A cysteine, set in a loop just after a proline and a serine, was the most distinctive residue of the binding site on this actinomycete MIP18 family-like domain-containing protein.

The target sequence, possibly one domain of the protein, was: MNRGWSLPVDLAPDVERHLDQIVDPCSTASVLSMSILAMGLIRDVTSSDDGVLTVHLRLTSPSCMMVGYIAREATQRLRTLPGVTDVVVAPDEGLDWDPSMMDAAVAEERNKRLRLLDLSNVIA

The starting design, a 66-residue minibinder, was: REREVIKDLARVYKDNPDAFKDAHRDRARELFDRGEMDMRLMGLMHDLMDLYKNGEDEKILAVADA

A model of the two together, with the target as the first chain:
Amino acid sequence: MNRGWSLPVDLAPDVERHLDQIVDPCSTASVLSMSILAMGLIRDVTSSDDGVLTVHLRLTSPSCMMVGYIAREATQRLRTLPGVTDVVVAPDEGLDWDPSMMDAAVAEERNKRLRLLDLSNVIA
Amino acid sequence: REREVIKDLARVYKDNPDAFKDAHRDRARELFDRGEMDMRLMGLMHDLMDLYKNGEDEKILAVADA
């Protein structure tokens, strides 16, 4: 799968595999055990000449408290890869993510759950 | 309290949907700066943003009117 990332071709599949193992800890995605990759949270992964990977996160909301968790999981997994000397996780403001960025099967299941959500009862 | 945060943001949507994203971000930053964000409030704010992004307008309006 070509994600359009700026990684060497031999490294990209291993990065994808590892990132796909990290479940998005946010509300709806956590309930459905959807990975940060399937949710479209990975905008890009870039590599420096020195082997530093930067994972550019696109957050679903500005209210996310879980960036630290994602950063620890990504760092722990990705620094085991050949040629990787360090990992940096760079989140955005949480405004740019859109549901079309999810894998299609994930999007459909998430939409079904959101149609059942009744926040007015939850906050009553 | 959590209820007031969520209702206030839903009312922003009701008055002007285009203002919702910026208001949500600004409120989240205020709560983080004051040390008032917790896991339940985070979950509620995420749910409201999810409804907005998925076009669940009627559900957001129900929160504003609750």

All structures and effects on binding were computed from modelled interfaces, and none was measured. The binder's second and third helices met the target loop around that cysteine, C64, while its third and fourth helices and N-terminal end met the target's C-terminal stretch, R110 to I123. Each mutant was made from the best binder so far, the parent sequence, and compared with it.

With R29N, M42A, M49D and L51D installed, the binder was predicted to be inferior. No reliable pose emerged. In the parent, R29 had formed a salt bridge with target E93, M42 had lain against target C64, M65 and M66, M49 against target S61, and L51 against target L117 and L119. Shortening these side chains and burying two carboxylates could each have been costly.

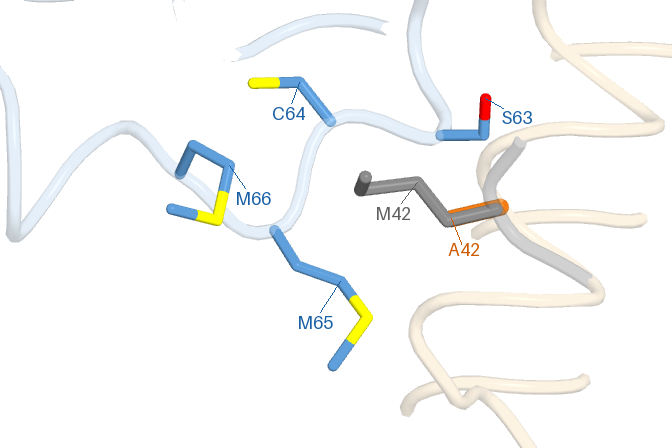
M42A, overlaid on the parent's pose near target C64, M65 and M66, with the old side chain gray, the new one orange and target residues blue. In every panel, a dashed line is a polar contact in that particular model; the discussion ignores those that don't recur across predictions.

Given H24S and K53N, the model expected improved binding. On helix 3, K53 had hydrogen-bonded to the backbone of target L95 and W97; the shorter asparagine rested against target W97 and P99, and binder K21 took up the bond to W97. Position 24, on helix 2, only grazed the target before and after. Smaller residues may have let the helices settle, though neither edit was tested alone. Both entered the parent sequence.

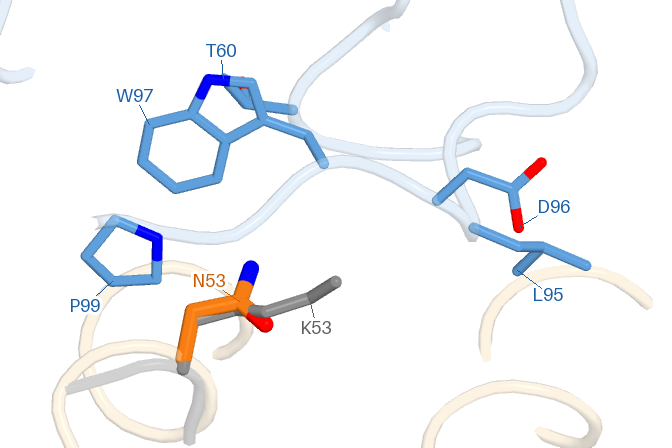
K53N beside target L95, W97 and P99.

As a variant of the parent sequence, the mutant carrying A28V, F32R, M45L and N53R was a weaker predicted binder. Its placement was uncertain. Binder A28, F32 and M45 had all touched target S63, so three edits reshaped one small patch, while the fourth put a long cation beside target W97 and P99. Their effects could not be separated.

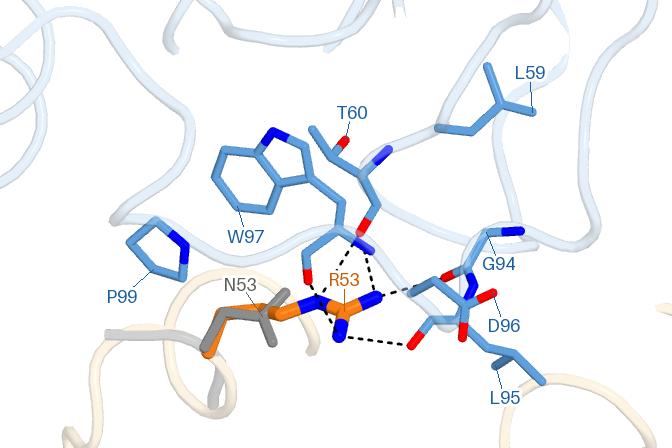
N53R near target L95, W97 and P99.

With E56L installed, the binder proved inferior in the model. The glutamate, in the loop after helix 3, had only brushed target R115. Leucine made a hydrophobic contact with target L114, but binder N54 lost its hydrogen bonds to target R110 and N111, and binder L44 left target I123. The gain apparently did not cover those losses.

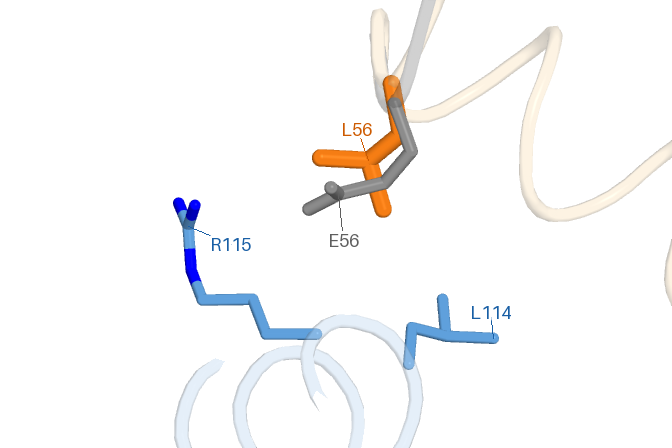
E56L beside target L114 and R115.

Given I6N, F32L, D47Y and N54W, the expected binding was diminished. The model could not place this mutant with confidence. Binder D47 had hydrogen-bonded to target S27, and binder N54 to target R110 and N111, arrangements that bulky aromatics would struggle to reproduce. The other edits altered nonpolar contacts with target I123 and M65.

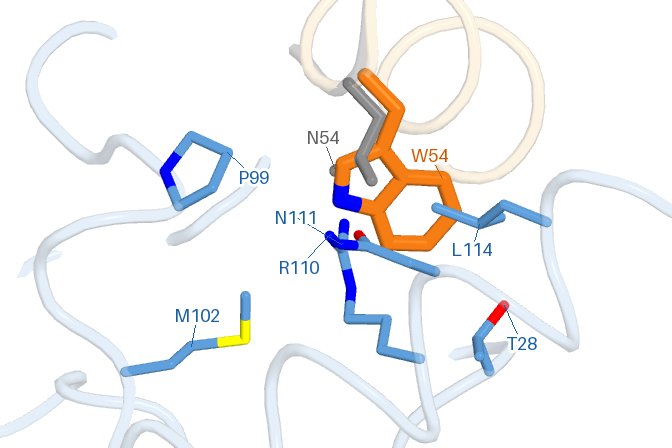
N54W, overlaid on the parent's pose near target R110, N111 and L114.

The mutant carrying K21E, M42L, L44F and D50K was predicted to be a far weaker binder. It had no dependable pose. Binder K21 had donated hydrogen bonds to the target backbone, which glutamate cannot ordinarily do, and binder D50 had paired with target R110, which would repel lysine. Either reversal might have sufficed, although packing against target M65 and I123 was also at stake.

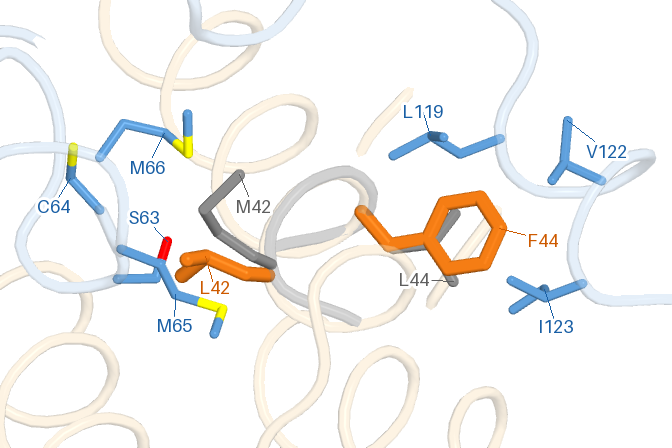
M42L and L44F, overlaid on the parent's pose near target C64, M65, M66 and I123.

With M42Y and N53K installed, the binder was computed to be greatly inferior. Again the pose was unresolved. Lysine had been accommodated at position 53 in the starting design, so suspicion fell on tyrosine, whose rigid ring may not have fitted where flexible methionine followed target C64, M65 and M66.

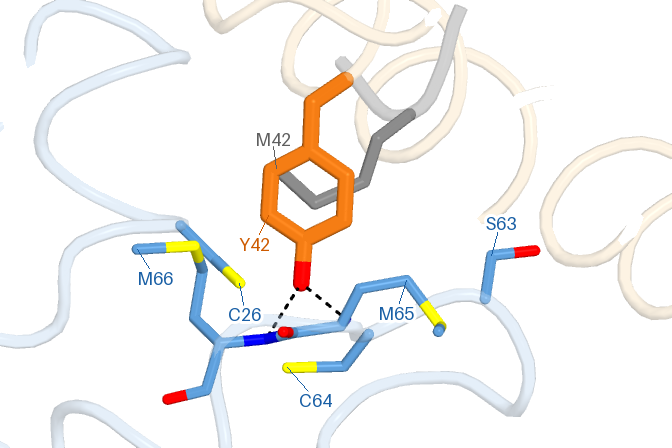
M42Y near target C64, M65 and M66.

Given A28F, L51F and K59L, the model expected sharply diminished binding. It found no convincing pose. Binder A28 had sat close to target S63, and binder L51 against target L117 and L119, where rings may have been too large. On helix 4, leucine could not replace the hydrogen bonds from K59 to the backbone of target R115 and L117.

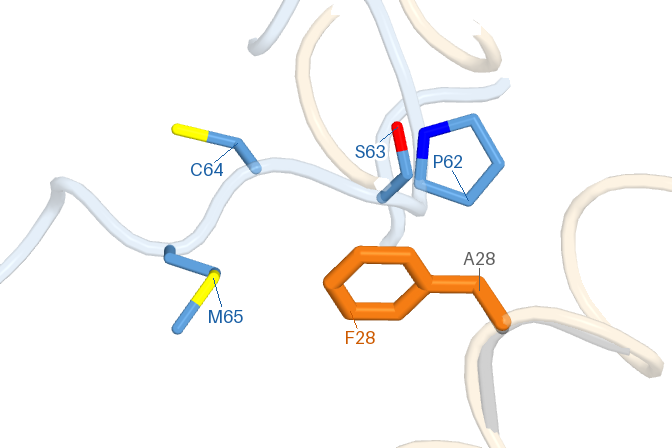
A28F, overlaid on the parent's pose near target P62 and S63.

The mutant combining I6L, D47Q and E56L was a stronger predicted binder. Binder L6 touched target I123, as isoleucine had. Glutamine at 47 exchanged a hydrogen bond to target S27 for one to the backbone of target S30 and stayed against target L117 and L119, neighbors that plausibly suit a neutral amide better than a carboxylate. Binder L56 lay against target L114 and R115. Since E56L alone had been unfavorable, its companions or the combination probably supplied the gain. All three were carried forward.

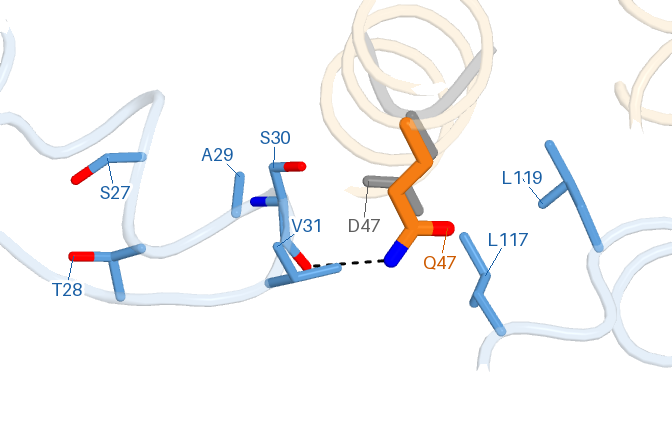
D47Q among target S27, S30, L117 and L119.

With R3W installed, the binder was modelled as inferior. Tryptophan, near the N-terminus, touched target I123 just as arginine had. Binder L51 shifted from target L119 to L117, while binder L44 and V63 lost target I123 and S120, suggesting that the ring disturbed packing along the target's tail.

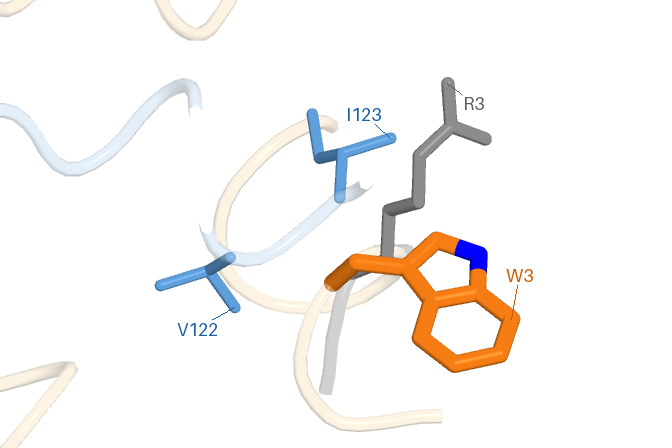
R3W beside target V122 and I123.

Given L61R, the model expected essentially unaltered binding. Neither side chain at this helix 4 position made a lasting contact with the target, which probably explained the tolerance. The parent kept its leucine.

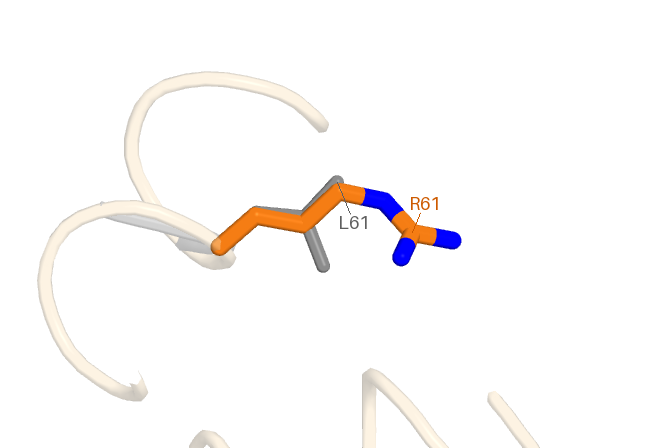
L61R, with no target residue close enough to be drawn.

As a variant of the parent sequence, F32R was a stronger predicted binder of the target. Phenylalanine on helix 2 had leaned on target S63 and M65. Arginine instead hydrogen-bonded to the backbone of target P62, and binder M37 replaced binder M39 against target M65. A long donor appeared to suit the loop's carbonyls, a benefit invisible in the earlier four-edit mutant. The edit was retained.

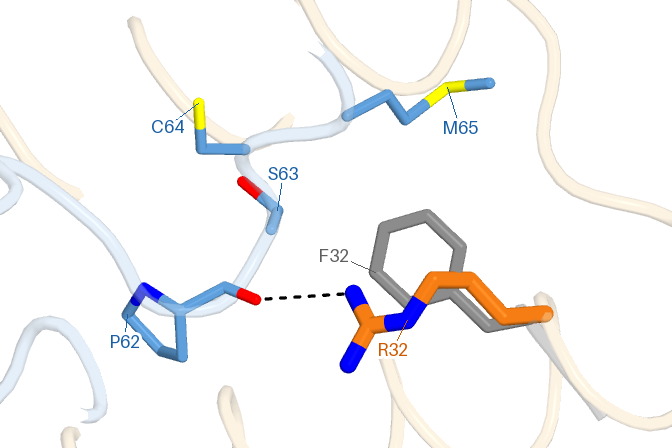
F32R beside target P62, S63, C64 and M65.

With R3W and M39P installed, the binder was predicted to be markedly inferior. Tryptophan made firmer contact with target I123, but proline, early in helix 3, gave up methionine's contact with target M66 and found no other. Binder H46 lost its packing on target S63, binder V63 lost target S120, and binder L44 slid from target I123 to V122. Both ends of the interface seemed to loosen.

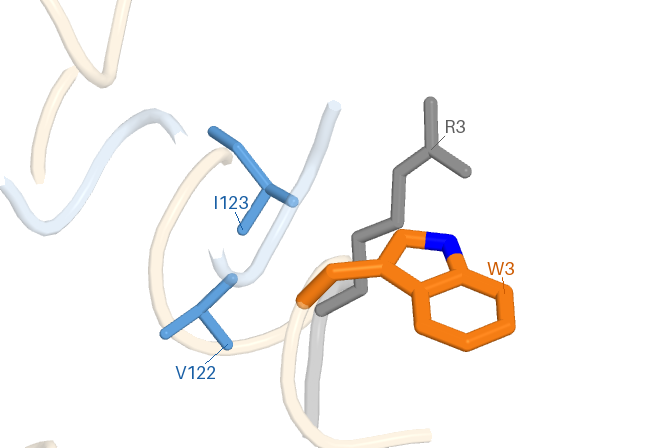
R3W near target V122 and I123.

Given R3W, M37H, M39P and R40D, the expected binding was improved. Binder W3 again met target I123, but P39 now joined H37 against target M65, and binder R32 added a bond to the backbone of target C64. Binder D40 had no stable target contact, where arginine had skimmed target V122. Only M37H and R40D distinguished this mutant from the previous one, so one or both reversed the outcome, perhaps because proline followed by aspartate suits the start of a helix. All four joined the parent sequence.

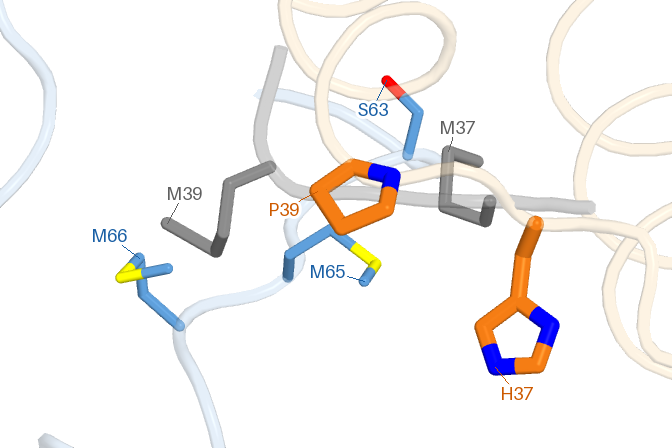
M37H and M39P beside target S63, M65 and M66.

The mutant carrying A28L, L51H and K59R was computed to be a much weaker binder. Its pose shifted. Binder L28 hardly reached target P62, against which alanine had fitted; binder H51 abandoned target L117 and L119; and binder R59 lost lysine's backbone bonds. Binder K21 and R25 moved to new salt bridges with target D98 and D96, which apparently did not compensate.

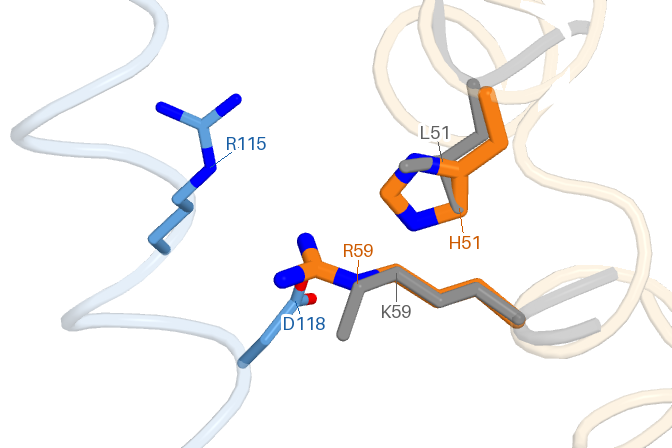
K59R and L51H near target R115 and D118, with the parent overlaid on the new pose.

With M45Q installed, the binder proved far inferior in the model. Methionine on helix 3 had rested on target S63, and glutamine hydrogen-bonded to it. However, binder R32 lost its bond to target C64, and binder N54 its bond to target R110. A hydrogen bond in a sheltered spot must repay the cost of shedding water, and nonpolar packing probably served better here.

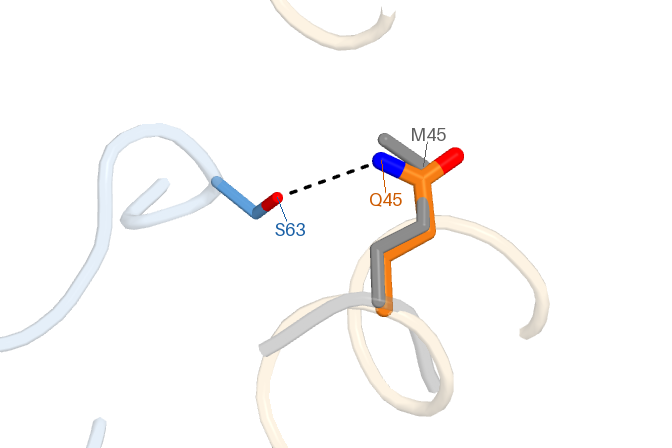
M45Q beside target S63.

Given K59M, the model expected diminished binding. Methionine preserved the packing against target R115 and L117 but could not bond to their backbone, and binder L51 lost target L117 and L119. The lysine's amino group thus seemed to hold this stretch in register, consistent with the results for mutants containing leucine or arginine here.

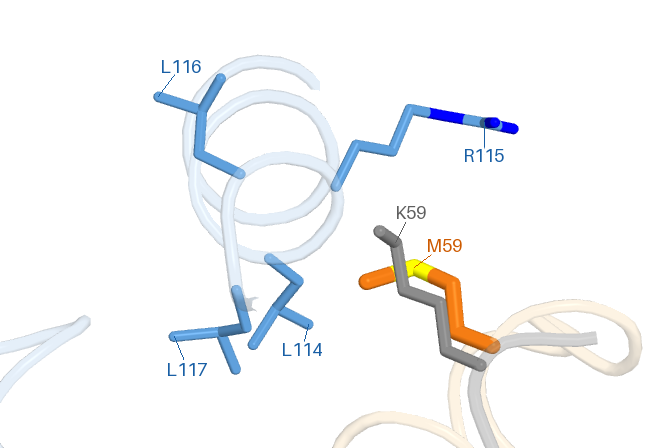
K59M beside target R115 and L117.

The mutant combining L6E, S24Q, R29V and H37F was a far weaker predicted binder. No trustworthy pose was obtained. Valine could not maintain the salt bridge from binder R29 to target E93, and phenylalanine changed the residue facing target M65. Binder positions 6 and 24 had been marginal to the interface, and the contacts could not single out a cause.

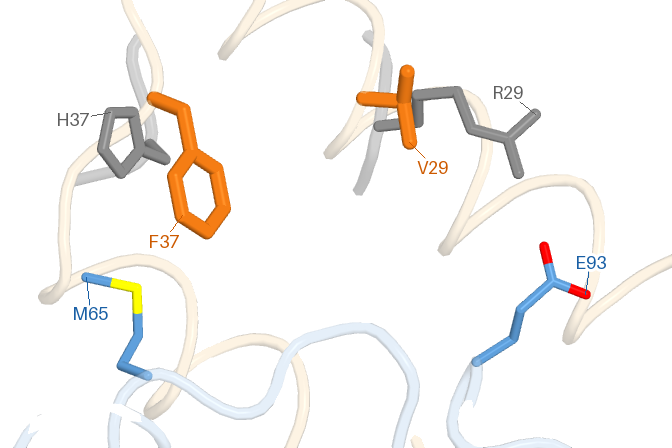
H37F and R29V, overlaid on the parent's pose near target M65 and E93.

With K21Y and Q47F installed, the binder was predicted to be greatly inferior. Its position on the target was undetermined. Binder K21 had bonded to the backbone of target L95, and binder Q47 had lain against target L117 and L119. Either ring may have crowded a place suited to a slender, flexible chain.

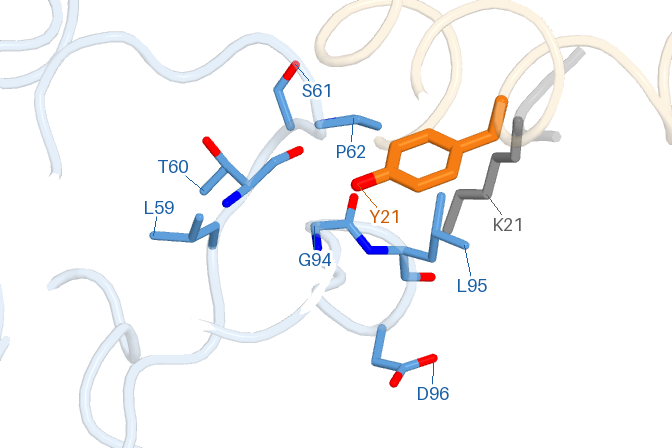
K21Y, overlaid on the parent's pose near target P62 and L95.

The best design overall was the mutant that added R3W, M37H, M39P and R40D to the earlier H24S, K53N, I6L, D47Q, E56L and F32R. It had a confidently modelled interface and was predicted to bind far better than the starting design.

Its sequence was: REWEVLKDLARVYKDNPDAFKDASRDRARELRDRGEHDPDLMGLMHQLMDLYNNGLDEKILAVADA

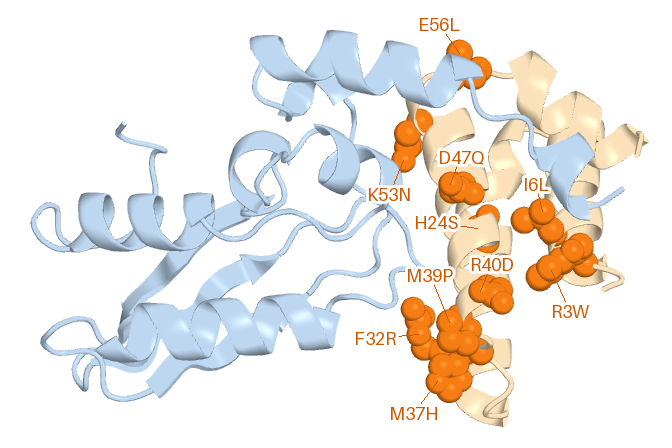
The final complex, with the target pale blue, the binder pale orange and side chains that differ from the start shown as orange spheres.

At the target's cysteine loop, the predictions favored a long hydrogen-bond donor, binder R32, for the backbone of target P62 and C64, and nonpolar binder M45 against target S63. Along the target's C-terminal stretch they favored binder K59, with its bonds to the backbone of target R115 and L117. Single edits supported these three choices.

Less direct evidence favored a small residue at binder position 28, methionine at 42, and leucine at 51 against target L117 and L119, with neutral glutamine nearby at 47. Polar pairings completed the interface: binder K21 with the backbone of target L95, binder R25 and R29 with target E93, and binder D50 and N54 with target R110. The predictions disfavored mutants that reversed those charges, made the packing residues at 45 or 51 polar, or put aromatic rings into the middle of the interface. W3, P39 and L56 were favored only in combination with other edits, and a new contact was a poor bargain when established ones were lost with it.